# A nanobody against a toluene tolerance protein, side chain by side chain

How does a binder cover a greasy patch that is surrounded by charges? That was the problem posed by this site on the toluene tolerance protein from Oceanospirillaceae. Its strands offered valines, a leucine and a tyrosine, its helices presented arginines, and a loop mixed prolines with glutamates. Burying nonpolar surface is generally favorable, but stripping water from the charges nearby has a cost unless they find new partners.

Nothing here was measured, and the structures and outcomes alike are computed predictions.

The target sequence: MKRLLTSVALMLSLLLPTLPAQASWEAASGVVEKVTQDMVTLLEEGVDINNDASLNDAMARVEQRLDGLIDFDYIAQRVMGKFYRRANDAERAHFATVFKHTMVKTYTKALAGFEISRVEVAPQGPESPEPDKQVVTLNVYSGAGTRYSLVNYMLERDGQWQLVNVILDGINLRLTFTNQFADLAERNNGNIQQVITSWESQVDSRVTKTEGS

The starting nanobody: QVQLVESGGGSVQAGGSLRLSCVASGDDLGNYAMGWFRQAPGKEREGVAALSIRSGRTYYADSVKGRFTVSLDNAKNTVYLQMNSLKPEDTALYYCAALDSDFYYRPSESNAEYWGQGTQVTVSA

Backbone model:
Amino acid sequence: MKRLLTSVALMLSLLLPTLPAQASWEAASGVVEKVTQDMVTLLEEGVDINNDASLNDAMARVEQRLDGLIDFDYIAQRVMGKFYRRANDAERAHFATVFKHTMVKTYTKALAGFEISRVEVAPQGPESPEPDKQVVTLNVYSGAGTRYSLVNYMLERDGQWQLVNVILDGINLRLTFTNQFADLAERNNGNIQQVITSWESQVDSRVTKTEGS
Amino acid sequence: QVQLVESGGGSVQAGGSLRLSCVASGDDLGNYAMGWFRQAPGKEREGVAALSIRSGRTYYADSVKGRFTVSLDNAKNTVYLQMNSLKPEDTALYYCAALDSDFYYRPSESNAEYWGQGTQVTVSA
């Protein structure tokens, strides 16, 4: 009689839940779709990018919606690339802060000027061999009918789906920033603090040109 | 920095086999997956196989599944592409590439950071 309870406990330990890859993709795509709709709704309220108070308010609302949904710390680490291990903890934390601020500012300004007529989630592509790693493609249509393809790279961590990269019409944005960091580091003789200090002005100029297309 | 050097290309008749090699060197190789791409004349470069260095998991394009096998020799930092049952449509310039370690199952030019020089594979009818 006591051995039956032991056998039941052992059998229960073998019933660990596994998520099917399709269910994991649907969860990731749901997060991407929700965040996208929230950004569209937020920016329809209007933003005066030439008014500092209006812009700062929009940036704060954008940041609040993105908290926990975009892994800015992970992206910043990958952007630093080989220089991450050469940086001290203060430099790593400083760049993560500057990178997040720069990205939120740049994309708030770009999206405020962009007329979105339609957003659609493309069908699931190749099945991921790892359920916690999913790719979600968005098609974003401008008011003029131009289609932009945004390929969102999603990682699930601690029960949350987080964006870790975007491919915009074949342009890998994280790799583009990685190359920009490396170029700035070379031009500054490996001085990571100087790269961080100049980051916003250098990246804002280049990303604004990319987004304007 | 990562450097990639391919070898093992050549000519073979349909139904034959070839093995391509890619020797990788550089910093933090475990941060990458190794991919094989090919470009036939007048076509875009396409990903055909990949292997995650960290997990050992693999990806194959549908056109090569069951015929191609990608493998890793960690001691030599060398990735192999074993190509069996070769067809004339497999004729292409084959490239080794270093890919994002997390999204290797979606190999594309935009997902590749470093490239080898390419090695020619020619399959005669």
């Amino acid at each position: 009689m006591k051995r039956l309870l032991t056998s039941v406990a052992l059998m229960l330990s073998l019933l660990l839940p596994t998520l099917p890859a399709q269910a994991s993709w649907e969860a990731a795509s749901g997060v991407v779709e929700k965040v996208t709709q929230d950004m569209v709704t937020l920016l329809e309220e209007g933003v005066d990018i030439n008014n500092d108070a209006s812009l700062n308010d929009a940036m704060a609302r954008v940041e609040q919606r993105l908290d926990g949904l975009i892994d800015f710390d992970y992206i910043a680490q990958r952007v630093m690339g080989k220089f991450y291990r050469r940086a001290n903890d203060a430099e790593r934390a400083h760049f993560a802060t500057v990178f997040k601020h720069t990205m939120v500012k740049t994309y708030t300004k770009a999206l405020a000027g962009f007329e979105i007529s339609r957003v659609e989630v493309a069908p699931q592509g190749p099945e991921s061999p790892e359920p916690d790693k999913q790719v979600v493609t968005l098609n974003v249509y401008s008011g003029a009918g131009t289609r932009y393809s945004l390929v969102n790279y999603m990682l699930e961590r601690d029960g949350q789906w987080q964006l870790v990269n975007v491919i915009l019409d074949g342009i890998n944005l994280r790799l583009t920033f990685t190359n920009q960091f490396a170029d700035l580091a070379e031009r500054n003789n490996g001085n990571i603090q100087q790269v961080i200090t100049s980051w916003e002005s250098q990246v804002d100029s280049r990303v604004t040109k990319t987004e304007g297309s | 920095q990562v450097q990639l050097v391919e070898s093992g290309g050549g000519s073979v008749q349909a139904g034959g086999s070839l093995r391509l090699s890619c020797v990788a060197s550089g910093d933090d190789l475990g941060n990458y997956a190794m991919g094989w791409f090919r470009q036939a004349p007048g076509k875009e470069r396409e990903g055909v196989a990949a292997l995650s260095i960290r997990s050992g998991r693999t990806y194959y394009a549908d056109s090569v599944k069951g015929r191609f096998t990608v493998s890793l020799d960690n001691a030599k930092n060398t990735v192999y592409l074993q190509m069996n049952s070769l067809k004339p449509e497999d004729t292409a310039l084959y490239y080794c590439a270093a890919l994002d370690s997390d999204f290797y199952y979606r190999p594309s030019e935009s997902n590749a950071e470093y490239w080898g020089q390419g090695t020619q594979v020619t399959v005669s009818a």

Residues are numbered sequentially along each chain, without an antibody scheme. Each mutant was made from the best design so far, which we will call the reference, and was compared with it.

## CDR2 and the middle of CDR3

We begin with R54S, in the nanobody's CDR2, where the arginine had no lasting contact with the target. Predicted binding was reduced. The serine made no lasting contact either, so the contacts do not explain the loss, and the starting design remained the reference.

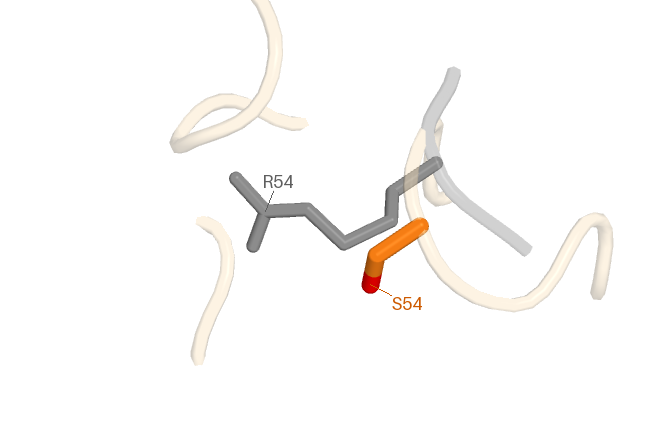
R54S, with no target residue near enough to draw; in the close-ups, old side chains are gray, new ones orange and target residues blue. These views use one predicted model apiece and draw its polar contacts as dashes; only those that persist from model to model count as bonds in the text.

In CDR3, Y105R replaced a tyrosine that lay against the target's S128, P129 and V135 and hydrogen-bonded to the backbone of K133. The predicted effect was strongly negative. The mutant could not be placed on the target with confidence, so we have no new contacts to inspect. A flexible, charged chain was presumably a poor substitute for a ring resting on proline and valine.

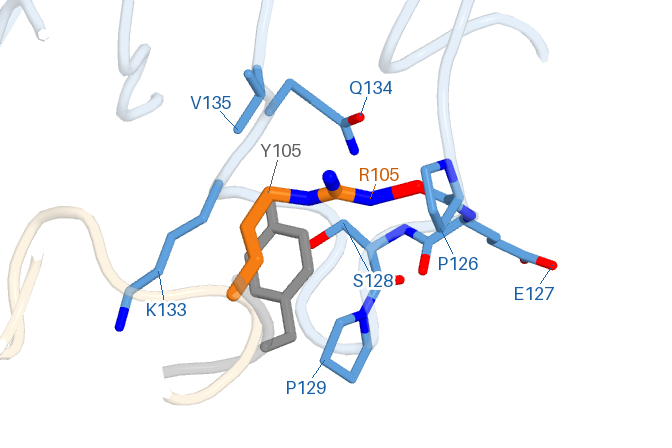
Y105R, shown with target residues including S128, P129, K133 and V135.

The next mutant combined D100T and Y104K. The binder's D100 had formed salt bridges with target R78 and R174, while its Y104 had touched target P129 and hydrogen-bonded to E130. Predicted binding was greatly reduced, and no reliable arrangement of the complex emerged. Removing an acid and adding a base may have been costly beside so many positive target residues, although the two substitutions cannot be judged separately.

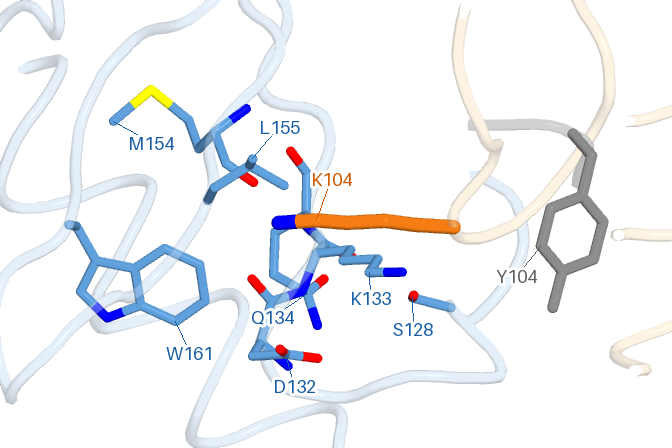
Y104K, laid onto the earlier design's pose, with target residues including S128, K133, M154 and L155.

Y105W and R106F were then made together. The tyrosine had contacted the target's S128, P129, K133 and V135, and the arginine had rested on P126 and V135. The predicted effect was positive, and this mutant became the reference.

The binder's W105 spread across target P126, S128, P129, E130, K133, Q134 and V135, while its F106 met V135 and V151. Elsewhere, binder S55 gained a hydrogen bond to target E130, and binder D100 lost its bridge to R78. A broader ring on the loop and a nonpolar one on the valines make chemical sense, but the credit belongs to the pair.

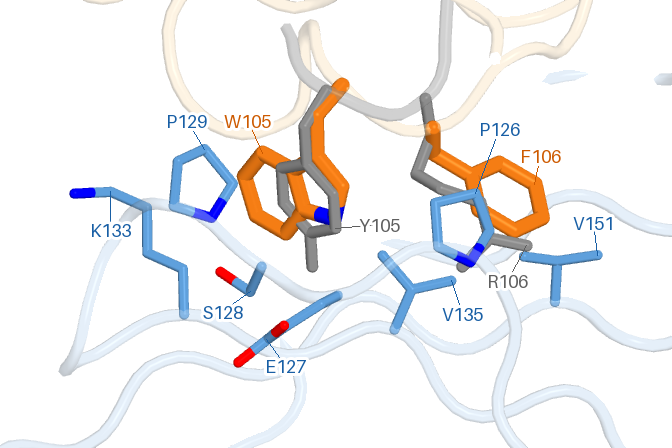
Y105W and R106F, with target residues including P126, P129, V135 and V151.

## Around the target's E130 and K133

S55V and Y104N changed two binder residues that each hydrogen-bonded to target E130, with the tyrosine also lying against P129 and E130. This time predicted binding was sharply reduced. The valine touched E130 without a hydrogen bond, the asparagine only grazed E130 and K133, and the salt bridge from binder R57 to E130 disappeared. Together, the substitutions probably loosened the hold on this loop.

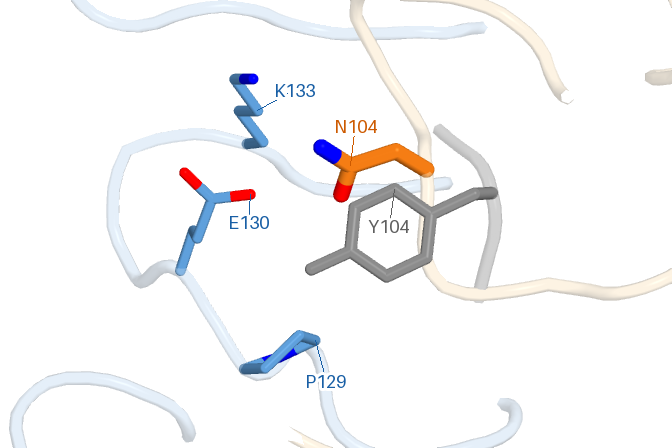
Y104N beside the target's P129, E130 and K133.

Now consider D102Y. In the reference, this aspartate hydrogen-bonded to target Y74, formed a salt bridge with R78 and touched K133. Predicted binding was improved, and the substitution was carried forward.

The new tyrosine settled against the target's Y74, K133 and L155. Meanwhile, binder D100 recovered its bridge to target R78, and binder D27 reached K82. A plausible reading is that the longer side chain covered more nonpolar surface while a neighboring acid took over the arginine.

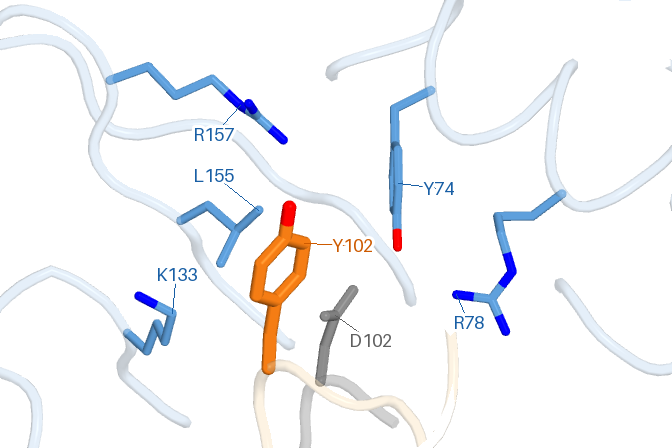
D102Y among the target's Y74, R78, K133, L155 and R157.

W105F exchanged the tryptophan, which now contacted target E127, S128, P129, Q134 and V135, for phenylalanine. The result was a large reduction in predicted binding. The smaller ring touched S128, P129 and K133, while binder F103 lost target L155 and binder F106 lost Y153. In this background, the tryptophan may have helped seat its neighbors as well as itself.

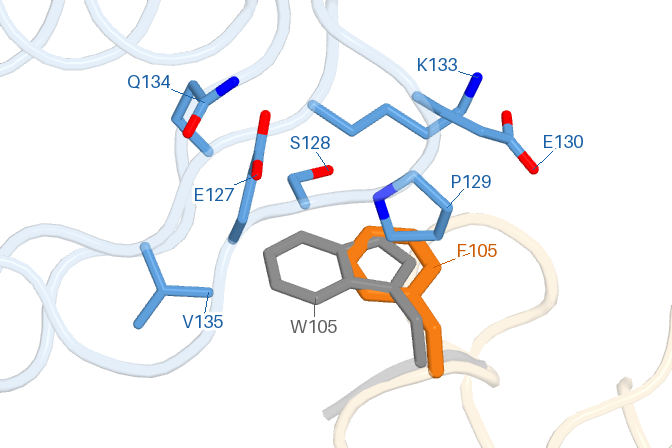
W105F, with target residues including E127, S128, P129, K133 and V135.

## The strand surface and its borders

N111I came paired with E113T. The binder's N111 had rested on target Y153, and its E113 had bridged to R78 and R174 while touching L175. The predicted effect was negative, and by a wide margin.

Isoleucine kept the contact with Y153 and threonine kept L175, but the glutamate's salt bridges were gone, as was the one between binder D100 and target R78. Lost charge pairing is the likeliest cause, though the isoleucine may have contributed.

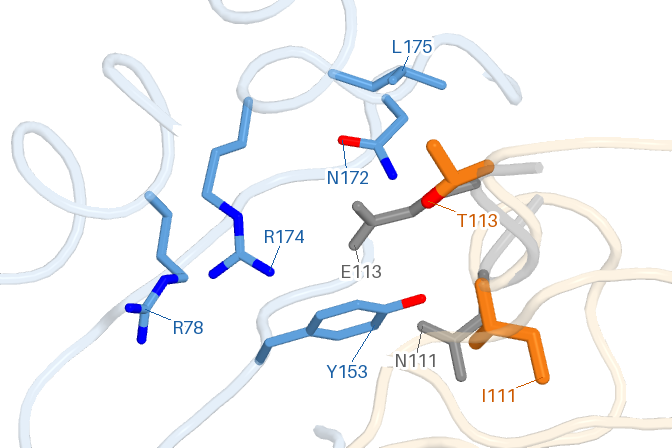
E113T and N111I, with the target's R78, Y153, N172, R174 and L175.

Another mutant carried F106I and N111L. The phenylalanine had covered target P126, V135 and Y153, and the asparagine had also touched Y153. Predicted binding was reduced. Although the leucine reached both Y153 and I167, the isoleucine retained only V135, and binder W105 slipped off target Q134 and V135. Either substitution could have been responsible, perhaps by shifting how CDR3 lay on the strands.

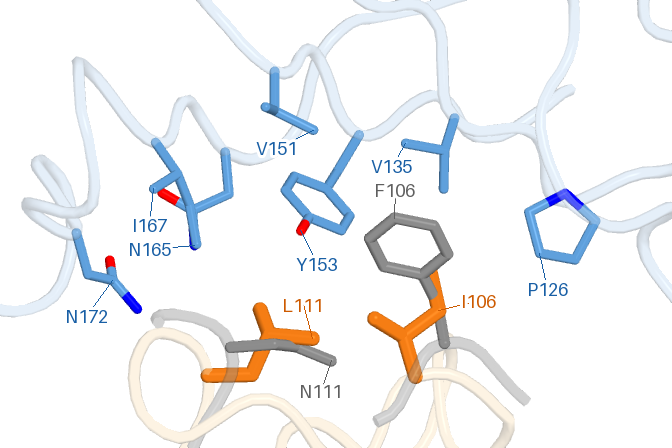
F106I and N111L, with target residues including P126, V135, Y153 and I167.

Y104R, made alone, replaced the ring that lay on target P129 and E130 and hydrogen-bonded to the latter. It had a strongly negative predicted effect, and no trustworthy pose was found. You might have expected arginine to pair with the glutamate, but target K133 was also close, and the tyrosine probably supplied a shape that arginine could not. All three mutants that replaced this tyrosine fared badly, and this one isolated the position.

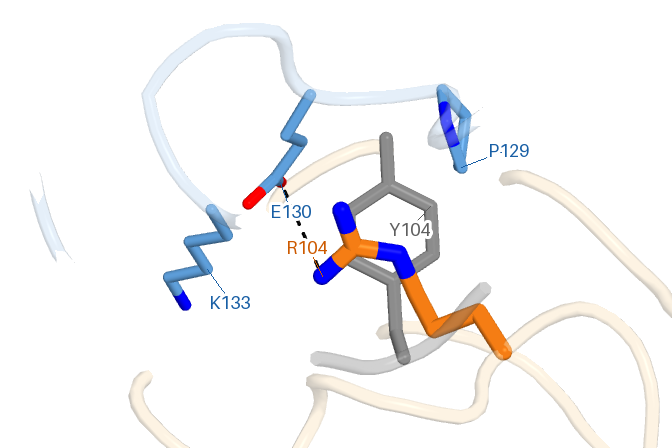
Y104R near the target's P129, E130 and K133.

P107L altered a CDR3 proline that had no persistent target contact in the reference. Predicted binding was improved, making this mutant the new reference.

The leucine had no persistent contact either, and the changes appeared around it. Binder D100 and N111 gained, respectively, a contact and a hydrogen bond with target Y153, and binder F106 traded P126 for V151. Binder S110 lost its backbone hydrogen bond to target N172. Proline restricts the backbone, so removing it may have let the loop settle differently.

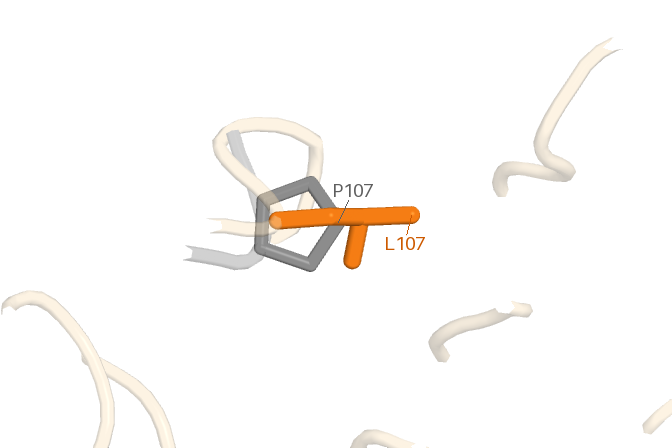
P107L, with no target residue close enough to be drawn.

## The aromatic residues of CDR3

Y102K and Y114F were tried together. The binder's Y102 had contacted target Y74, K133 and L155, whereas its Y114 had only brushed L175. Predicted binding was essentially unchanged, and the reference was kept.

The lysine still lay against Y74 and K133, and the phenylalanine made no regular contact. Lysine's long carbon chain may have stood in for the ring, which suggests that reach mattered more than aromaticity at position 102.

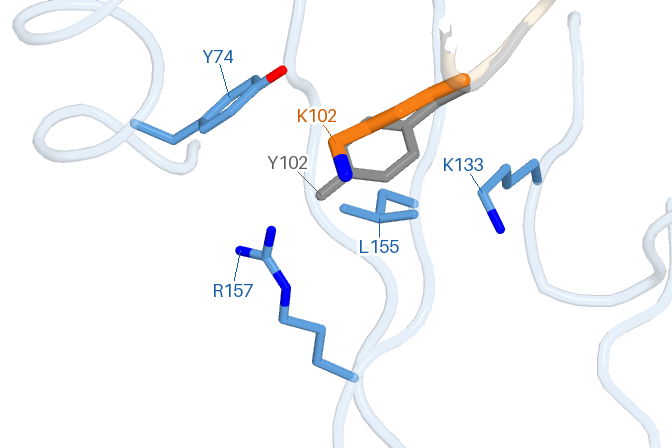
Y102K, with the target's Y74, K133, L155 and R157.

W105Y and F106R restored two starting residues. The tryptophan had been touching target S128, P129 and K133, and the phenylalanine V135, V151 and Y153. The predicted effect was about neutral, so the reference stood.

The tyrosine hydrogen-bonded to the backbone of target K133 and V135, while the arginine kept the phenylalanine's partners and added a hydrogen bond to Y153. Those polar contacts may have compensated. Notice that a pair of substitutions that had helped earlier could be undone at little predicted cost once positions 102 and 107 had changed.

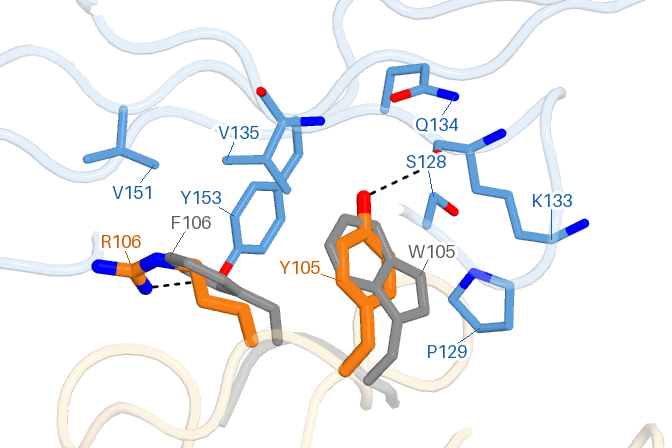
W105Y and F106R, with target residues including P129, K133, V135 and Y153.

F106V put a valine in place of the ring on target V135, V151 and Y153. It left predicted binding about unchanged and was not adopted. The valine only skimmed V135 and Y153, while binder S110 regained its backbone hydrogen bond to target N172. Apparently this reference did not depend on a large side chain at 106.

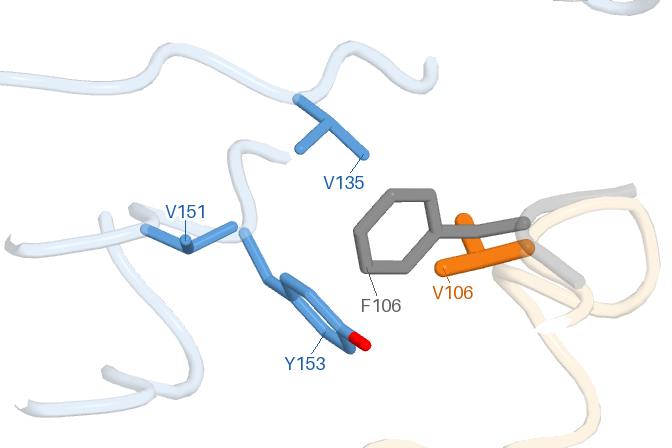
F106V facing the target's V135, V151 and Y153.

F103V was combined with F106M. The binder's F103 had nestled among target K133, V135, Y153, M154, L155 and V164, and its F106 had lain on V135, V151 and Y153. Predicted binding was greatly reduced.

The valine reached only V135 and Y153, and the methionine touched P126 and V135. Because position 106 had just tolerated a much smaller residue, suspicion falls on the missing ring at 103, although that substitution was not tested alone.

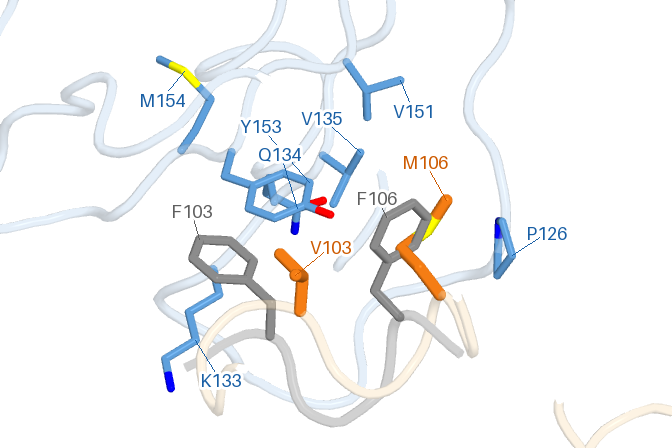
F103V and F106M, with target residues including K133, V135, Y153 and M154.

## Where CDR2 meets the target loop

R57I and W105F changed an arginine that leaned on target E130 and the tryptophan on S128, P129 and K133. Their joint predicted effect was roughly neutral, and the reference stayed in place.

The isoleucine touched P129 and E130, and the phenylalanine added P126, Q134 and V135 to the tryptophan's partners. Binder R54 formed a salt bridge with target E130, though it also approached the like charge of K133. Recall that W105F alone had been very damaging. Either R57I or the intervening P107L may have allowed the smaller ring to fit.

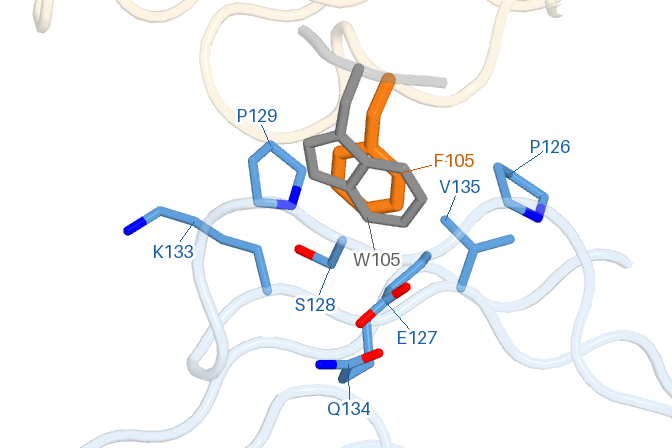
W105F, with target residues including P126, P129, Q134 and V135.

R57N changed only the arginine that rested against target E130. Predicted binding was more or less unchanged, and the substitution was not kept. The asparagine scarcely reached E130, suggesting that the arginine's contact had contributed little in this reference.

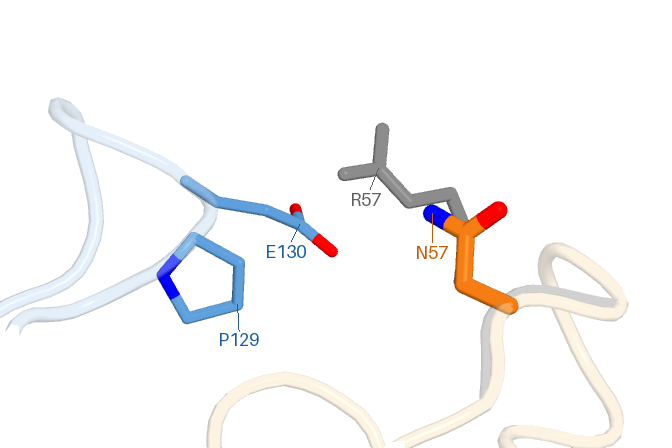
R57N beside the target's P129 and E130.

## The whole interface

The best design overall was the reference established by P107L, which also carried D102Y, Y105W and R106F. Its predicted binding was greatly improved over the start, and its interface was modelled with confidence.

Its sequence: QVQLVESGGGSVQAGGSLRLSCVASGDDLGNYAMGWFRQAPGKEREGVAALSIRSGRTYYADSVKGRFTVSLDNAKNTVYLQMNSLKPEDTALYYCAALDSYFYWFLSESNAEYWGQGTQVTVSA

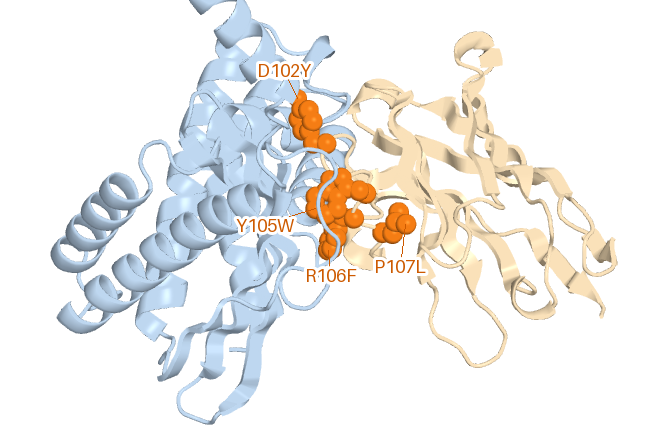
The final complex, with the target pale blue, the binder pale orange and the side chains changed by D102Y, Y105W, R106F and P107L as orange spheres.

So what did this target want from a binder? The predictions favored a CDR3 with an aromatic center and acids on either side. At the center, binder F103 covered the strand surface around target V135 and Y153, and binder Y104 offered a ring and a hydrogen bond to the loop at P129 and E130. Position 105 favored an aromatic side chain, with the choice of ring depending on the rest of the binder. On the flanks, binder D100 and E113 paired with target R78 and R174, while the untested D28 in CDR1 paired with target R85.

The predictions also preferred tyrosine to aspartate at binder position 102, where lysine seemed acceptable too, and leucine to proline at 107. Positions 57 and 106 were forgiving in the best design.

They argued against arginine at 104 or 105, and against serine at 54. With less certainty, because those substitutions came in pairs, they also disfavored shrinking F103, placing a branched nonpolar residue at 111, and removing either of the acids at 100 and 113.